The binder in this story covers a patch of ADP-ribosyl cyclase/cyclic ADP-ribose hydrolase from the beech *Fagus sylvatica*: the edge of a β-sheet and the helix beside it. It is a 70-residue minibinder, and it meets that surface with its own first strand and first helix. All the structures and outcomes here are computed, not measured.

Target sequence: MASTTIQNAPSSSSSPSSKPQPKYEVFLSFSGEDTRNTFTDHLYHALDEKRIITFKDNKDLKMENPISAEILDAIEKTRKAVIILSKNYASSTRCLEELVKIVECRKGGLKVLPIFYHVEPE

Starting binder: DRMTISMYDEKSGISLLVVQEGDLLVIKKIHKGKEEIIIVTLDQFLDDLVSQLQNDDHEFVINQLMKKYQ

Folding the sequences together gives this model.
């Protein structure tokens, strides 16, 4: 009886775990109208200085009202979401779409830190 | 104009109200009805906040910040 087929280990499409390794440590959700050149930029700079891989959508060249697939994919592949809840956050369709996706992904383990942001007259 | 930030840690029940006064942040910590004032620079606050965001620990960021500011 001939020896059975010696099969090399199957080509490894190694299955990732049920939660793939994140592409981003932090996703920043914010209203550019409220926070541009302010707290969000300072926070991003501090994150970058520690080499924390952070998604911050700054692409003015893409004037997107609906959330893009790129942004939805980024939220799915991030470890923590920081939400800057400012005056016009809830008036922005893009921000609300991000929020809906973040809340959905929280069920899958996404950690969420809300930061309530205000500017007051002095 | 004056920037303010508030944050709430549901597990510990600690609230922070952060008010920027020039180069300083005046942080009002509220826990179990008690208030405490903490003053740090913006840079120090951001560095500390970002350091807590690196942790995979399940403790909330605010609780860990408060341990720093004891």
């Amino acid at each position: 009886m001939a020896s059975t087929t010696i099969q090399n280990a199957p080509s490894s499409s190694s299955s990732p775990s049920s939660k793939p390794q994140p592409k981003y440590e932090v996703f920043l959700s914010f209203s550019g109208e409220d926070t541009r050149n302010t707290f969000t930029d300072h926070l991003y700079h501090a994150l970058d200085e520690k080499r924390i891989i952070t998604f911050k959508d700054n692409k003015d060249l893409k004037m997107e009202n609906p959330i893009s697939a790129e942004i939805l994919d980024a939220i799915e592949k991030t470890r923590k979401a920081v939400i800057i809840l400012s005056k016009n956050y809830a008036s922005s369709t893009r921000c609300l779409e991000e929020l809906v996706k973040i809340v959905e992904c929280r069920k899958g383990g996404l950690k969420v830190l809300p930061i309530f942001y205000h500017v007051e007259p002095e | 104009d004056r920037m303010t930030i508030s944050m709430y840690d549901e597990k510990s029940g600690i609230s922070l109200l952060v008010v920027q006064e020039g180069d300083l942040l005046v942080i009002k910590k509220i826990h179990k009805g008690k208030e405490e004032i903490i003053i740090v620079t913006l840079d120090q606050f951001l560095d500390d906040l970002v350091s807590q965001l690196q942790n995979d620990d399940h403790e909330f960021v605010i609780n860990q910040l408060m341990k720093k500011y004891q």

Each design makes changes to the best binder so far, the working design.

## Arg2 and Asp47

True or false: R2H+D47Q would outperform the working design in predicted binding to the target.

False, it is predicted to underperform. In the first strand, His2 keeps the backbone hydrogen bond to the target's Glu120. In the first helix, Gln47 trades a salt bridge with target Lys50 for a hydrogen bond to Glu49. Losing a positive charge beside Glu120 and Glu122 may hurt, but neither change is tested alone.

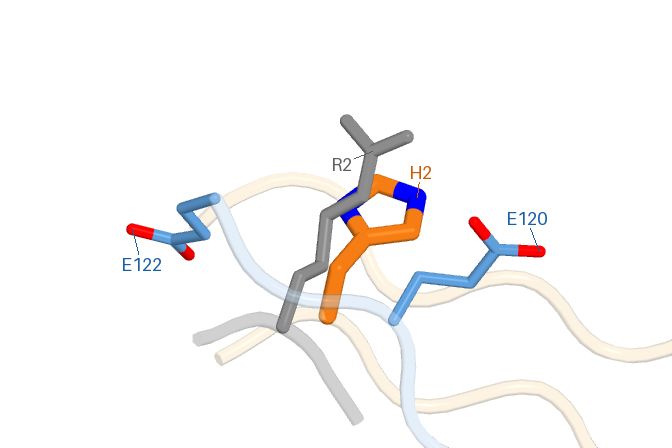
R2H beside target Glu120 and Glu122, with the old side chain gray, the new one orange and the target's residues blue. These views use one predicted model apiece and draw its polar contacts as dashes; some don't hold up in repeat predictions, and the text doesn't count them.

## Ser6 and Asp47

How would you describe the impact of S6Q+D47E on predicted binding?

Negligible, most likely. Gln6 keeps its backbone hydrogen bond to target Phe116 and adds side-chain contact, while Glu47 only grazes target Lys50. Either the salt bridge matters little or the two effects cancel.

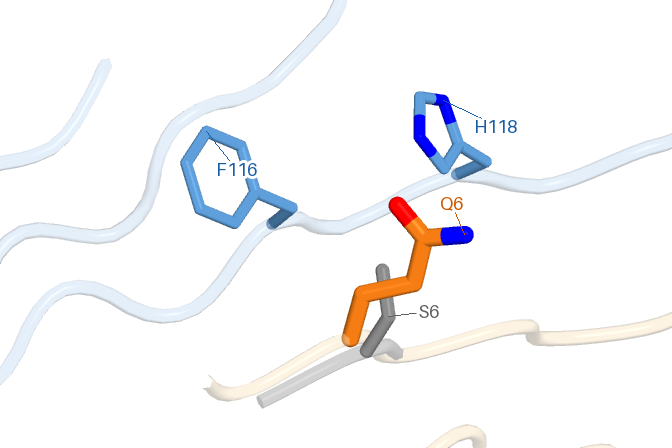
S6Q near target Phe116 and His118.

## Met7 and Asp56

Assuming M7A+D56Y were built, would it be expected to beat the working design at binding the target?

Probably not; it would fall far short, and the model cannot place it reliably. Met7 rests on the target's Leu113 and Ile115, which alanine is probably too short to reach. Tyrosine also removes the charge that pairs loop residue Asp56 with target Arg79.

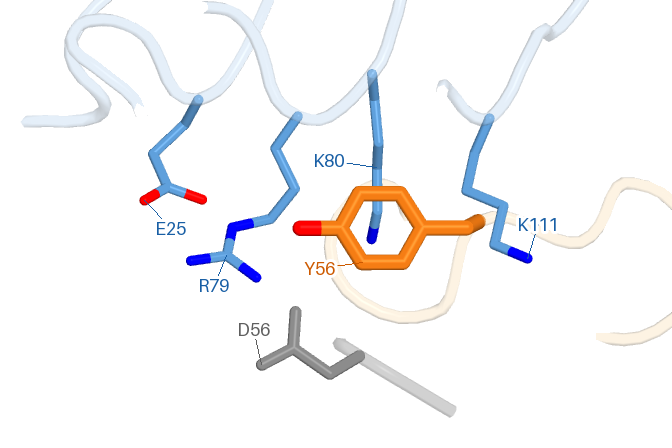
D56Y overlaid on the earlier pose, near target Arg79 and Lys80.

## Ile5 and Leu46

True or false: I5M+L46Y is predicted to bind better than the working design.

False, it is predicted to do far worse, with no dependable binding position. Ile5 lies against the target's Phe39 and Ile115, and Leu46 against Phe39, His42 and Leu43. A flexible methionine and a bulky tyrosine may disturb this shared hydrophobic patch from both sides.

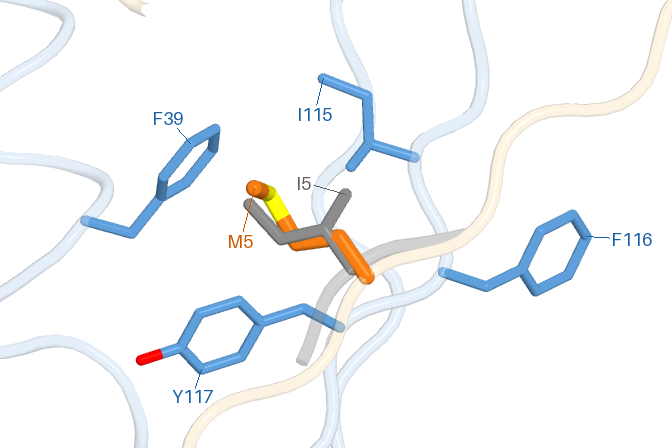
I5M near target Phe39 and Ile115.

## Strand, helix and loop

What impact would R2Q+S6G+V50N+F60V have on modelled binding?

Strongly negative, most likely, and the complex becomes uncertain. Val50 nestles against the target's Ala46, Leu47 and Lys50, a largely greasy spot for polar asparagine. Glycine could loosen the pairing strand, and Gln2 drops a charge. Phe60 has no stable target contact to lose. The blame cannot be divided.

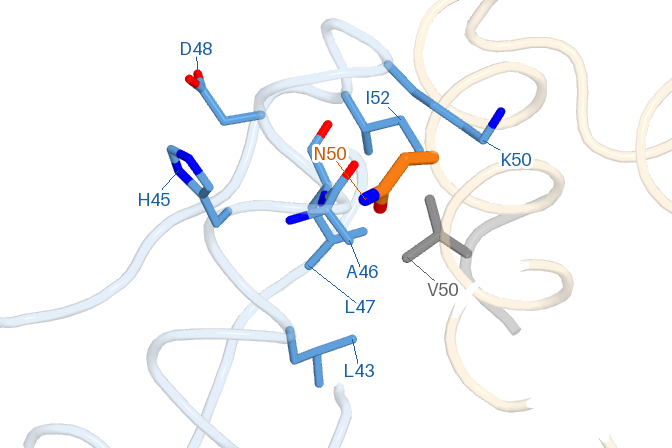
V50N overlaid on the earlier pose, near target Ala46, Leu47 and Lys50.

## Asn55

If N55R were built, would it beat the working design?

Probably not; they'd be even. Loop residue Asn55 makes a backbone hydrogen bond to target Lys80, whereas arginine only brushes it. That bond appears dispensable here.

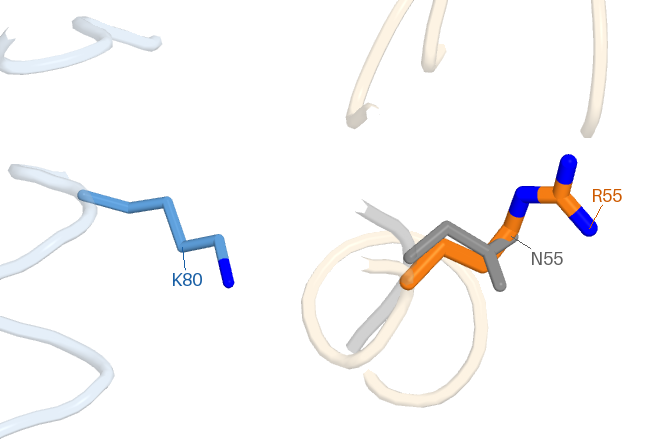
N55R beside target Lys80.

## The first strand and Leu53

True or false: D1M+M3A+M7Q+L53A would outperform the working design.

False, it is expected to do far worse, and no convincing complex emerges. Asp1 touches the target's Val119, Met3 covers Phe39 and Tyr117, Met7 covers Leu113 and Ile115, and Leu53 meets Val82. Shrinking two hydrophobic side chains and making another polar plausibly strips away too much packing.

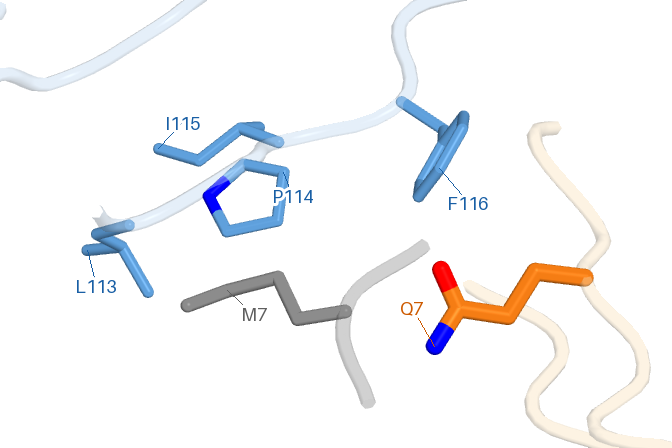
M7Q overlaid on the earlier pose, near target Leu113 and Ile115.

## The first strand and His58

How would you describe the impact of D1S+T4I+S6K+H58D?

Positive, most likely, and this becomes the working design. Ile4 and Lys6 keep their backbone hydrogen bonds to the target's His118 and Phe116, and Ile4 adds packing against His118 and Glu120. Ser1 only skims the target. Where His58 had no lasting contact, Asp58 reaches target Lys80 and Lys111. A strand-friendly isoleucine and an acid near lysines both make sense, though neither is isolated.

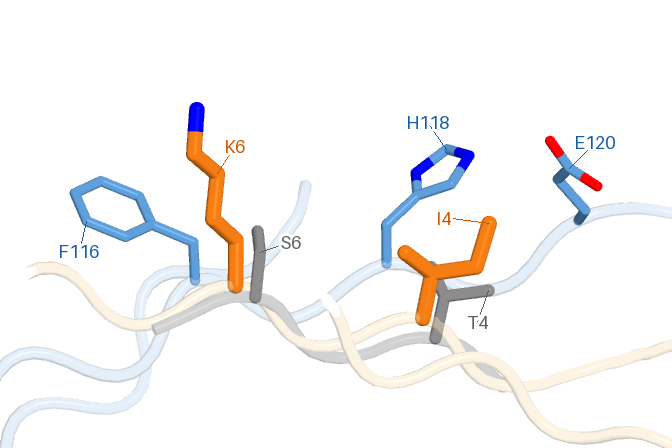
T4I and S6K along target Phe116, His118 and Glu120.

## Gln52

Assuming Q52E were built, would it be expected to bind better than the working design?

Probably not; they'd be level. Both side chains at this first-helix position hardly touch target Lys80. The binder's Phe60 picks up contact with target Val112 and Leu113, without a predicted benefit. The change is set aside.

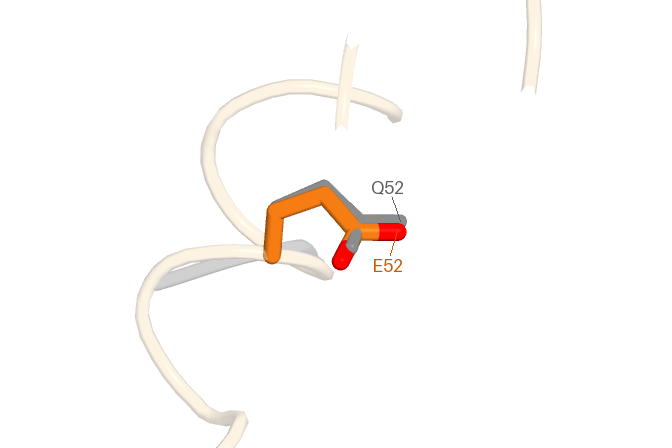
Q52E, with no target residue close enough to draw.

## Gln52 and Asn63

True or false: Q52E+N63D would outperform the working design.

True, it is predicted to do better, and both changes are kept. Glu52 still only grazes target Lys80, and position 63, in the second helix, makes no stable target contact either way. Since Q52E alone ties, N63D seems to matter, by itself or in partnership. The contacts do not show why.

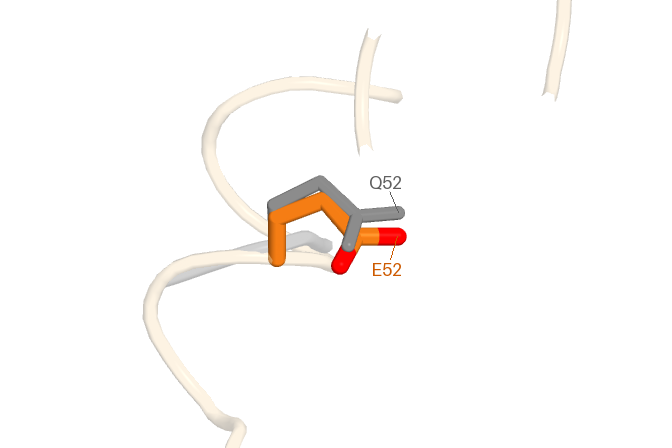
Q52E, shown without any target residue in range.

## Met3 and Ile5

What would M3S+I5L do to predicted binding?

Harm it greatly, most likely. Ser3 gives up methionine's contacts with the target's Phe39 and Tyr117 and merely brushes His118. Leu5 still meets Phe39 but shifts from Ile115 to Tyr117. The binder's Asp56 also ends up near the like-charged target Glu25, and Asp58 leaves Lys80. Thinner hydrophobic cover is a plausible cause.

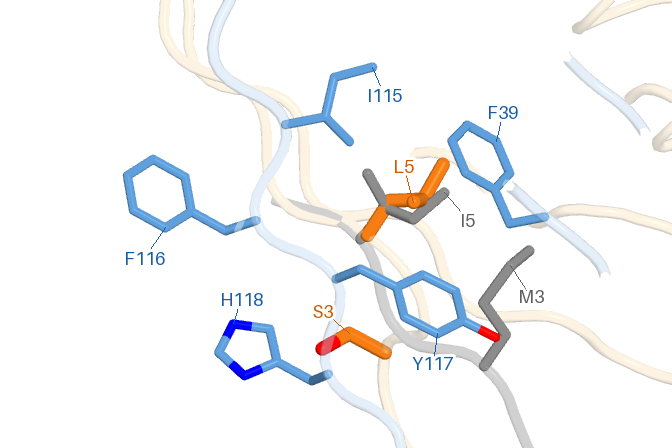
I5L and M3S near target Phe39, Ile115 and Tyr117.

## Leu65

If L65I were built, would it beat the working design?

Probably not; it would fall short. Neither residue at this second-helix position steadily touches the target. Elsewhere, Glu52 gains a backbone hydrogen bond to target Lys80 while Asp58 loses contact with it. Isoleucine's branching may suit the helix less well, but the contacts offer no clear explanation.

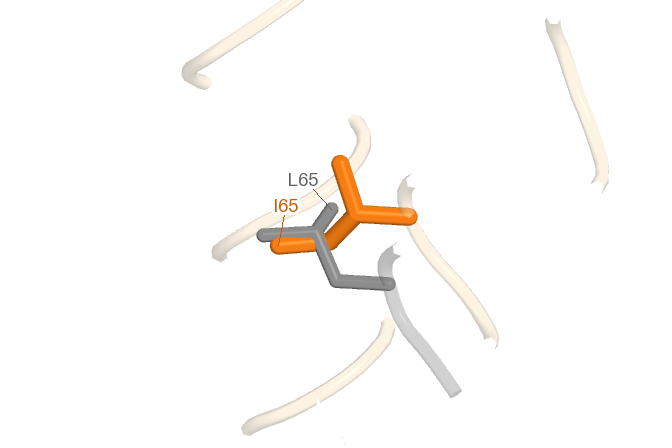
L65I, with no target residue near enough to show.

## Leu46

True or false: L46Y on its own would outperform the working design.

False, it is predicted to underperform. Tyrosine meets the same target residues as leucine: Phe39, His42 and Leu43. However, Asp47 loses its salt bridge to target Lys50, and Glu52 replaces Asp58 at target Lys80. The larger ring may nudge the helix out of place. The drop is milder than with I5M alongside, though the working design has changed since then.

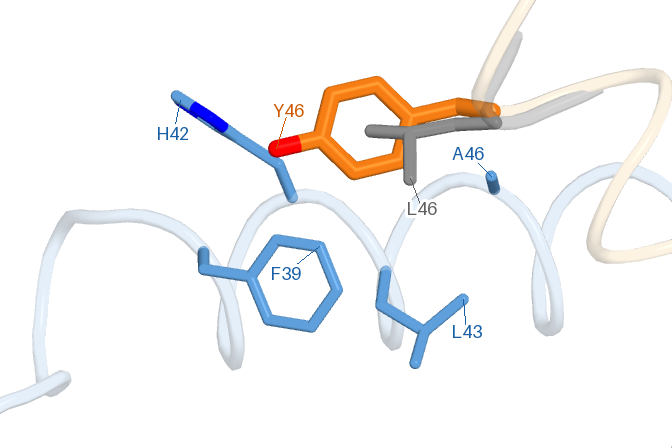
L46Y against target Phe39, His42 and Leu43.

## Asp48

How would you describe the impact of D48F?

Positive, most likely, and it joins the working design. Position 48 has no steady target contact before or after, but its neighbors in the first helix gain some: Leu42 meets the target's His42, and Phe45 and Leu49 meet Phe39. Phenylalanine may stabilize or reseat the helix. Asp58 leaves target Lys80 here too, so that contact seems expendable.

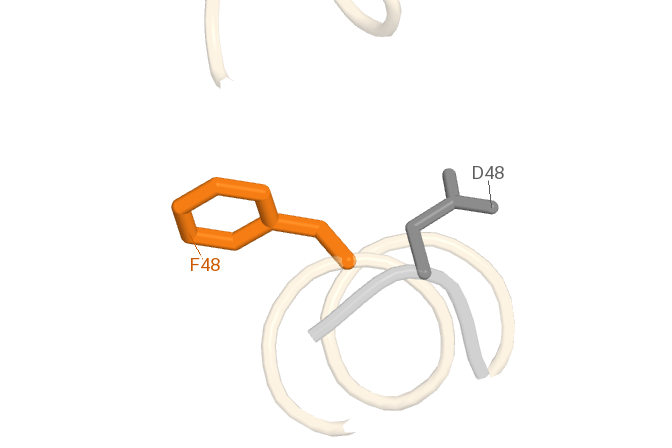
D48F, with no target residue close enough to draw.

## Along the first helix

Assuming L46F+V50R+L53M+N55D were built, would it beat the working design?

Probably not; it would fall far short, with no trustworthy placement on the target. Leu46, Val50 and Leu53 form the helix's hydrophobic ridge, and all are replaced at once, along with Asn55 at target Lys80. Phenylalanine may crowd the target's His42 and Leu43, and arginine would bring positive charge toward Lys50, but no single culprit is established.

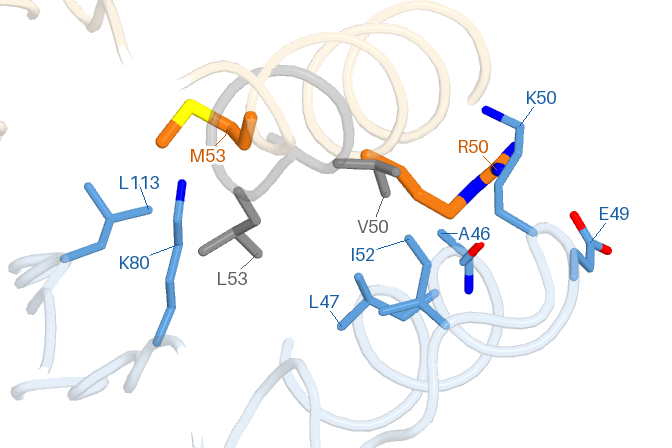
L53M and V50R overlaid on the earlier pose, near target Leu47, Lys50 and Leu113.

## Ile30 and Gln64

True or false: I30T+Q64E would outperform the working design.

False, the two are expected to tie. These positions, in the third strand and second helix, have no lasting target contact in either form. Phe60 gains contact with target Leu113, again to no evident advantage.

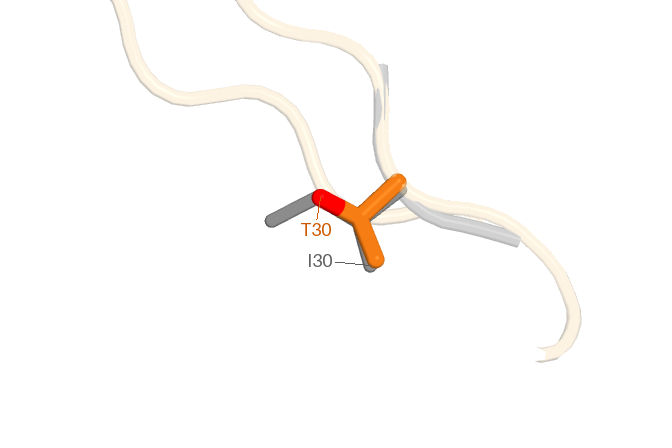
I30T, with no target residue in range.

## Gln20

What impact would Q20E have on computed binding?

Negligible, most likely. This second-strand position makes no stable contact with the target as glutamine or glutamate, so the new charge presumably finds no partner there.

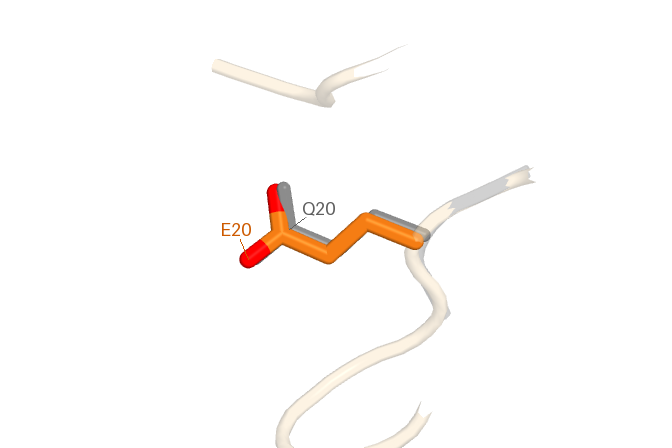
Q20E, with no target residue near enough to show.

## Leu53

If L53E were built, would it beat the working design?

Probably not; it would fall far short, and the model finds no reliable complex. Leu53 sits among the target's Val26, Leu47, Lys80, Val82 and Leu113, with a backbone hydrogen bond to Lys80. Burying a charge in this mostly hydrophobic pocket is probably too costly, even with a lysine nearby.

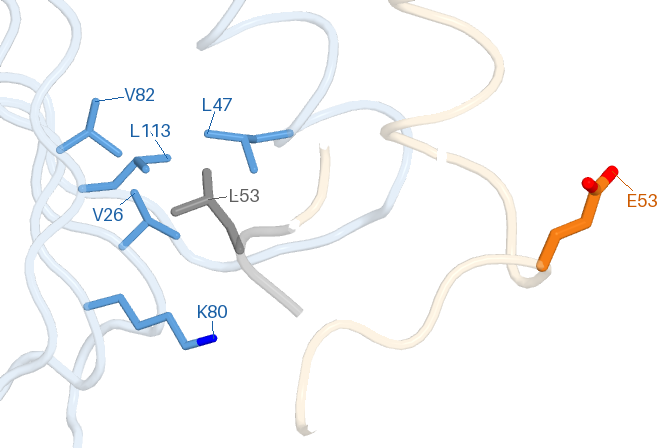
L53E overlaid on the earlier pose, among target Val26, Leu47, Lys80, Val82 and Leu113.

## What this target wants

The best design carries D1S+T4I+S6K+D48F+Q52E+H58D+N63D. It is predicted to bind far better than the starting binder, with a confidently modelled interface.

Final binder: SRMIIKMYDEKSGISLLVVQEGDLLVIKKIHKGKEEIIIVTLDQFLDFLVSELQNDDDEFVIDQLMKKYQ

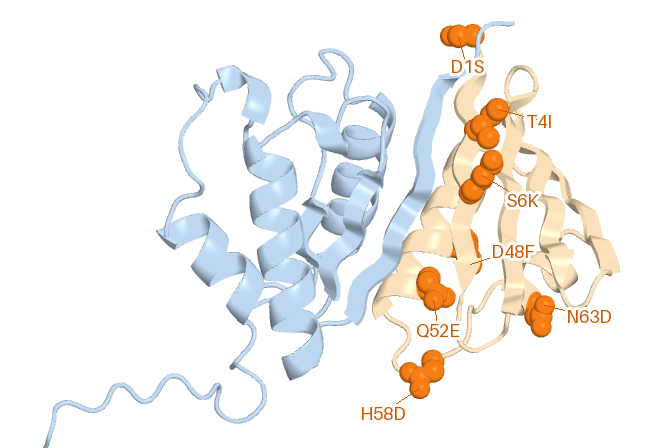
The whole final complex, with the target pale blue, the binder pale orange and the side chains that differ from the start as orange spheres.

The predictions favor a binder strand that extends the target's sheet, with backbone hydrogen bonds from positions 2, 4 and 6 to the target's Glu120, His118 and Phe116. Position 6 accepts several polar side chains, and isoleucine at 4 adds packing. The alternating positions, Met3, Ile5 and Met7, supply hydrophobic cover for the target's Tyr117, Phe39, Ile115 and Leu113.

On the helix, they favor compact aliphatic side chains at 46, 50 and especially 53, supported by Leu42, Phe45 and Leu49. Around the rim, the final model has complementary charges: Arg2 with target Glu120, and Asp58 with target Lys111. Phe48 and the Glu52 and Asp63 pair are favored despite little or no direct contact, as is leucine over isoleucine at 65.

The changes to avoid are a charge at 53, a tyrosine at 46 and, judging from combined changes, small or polar replacements at 3, 7 and 50.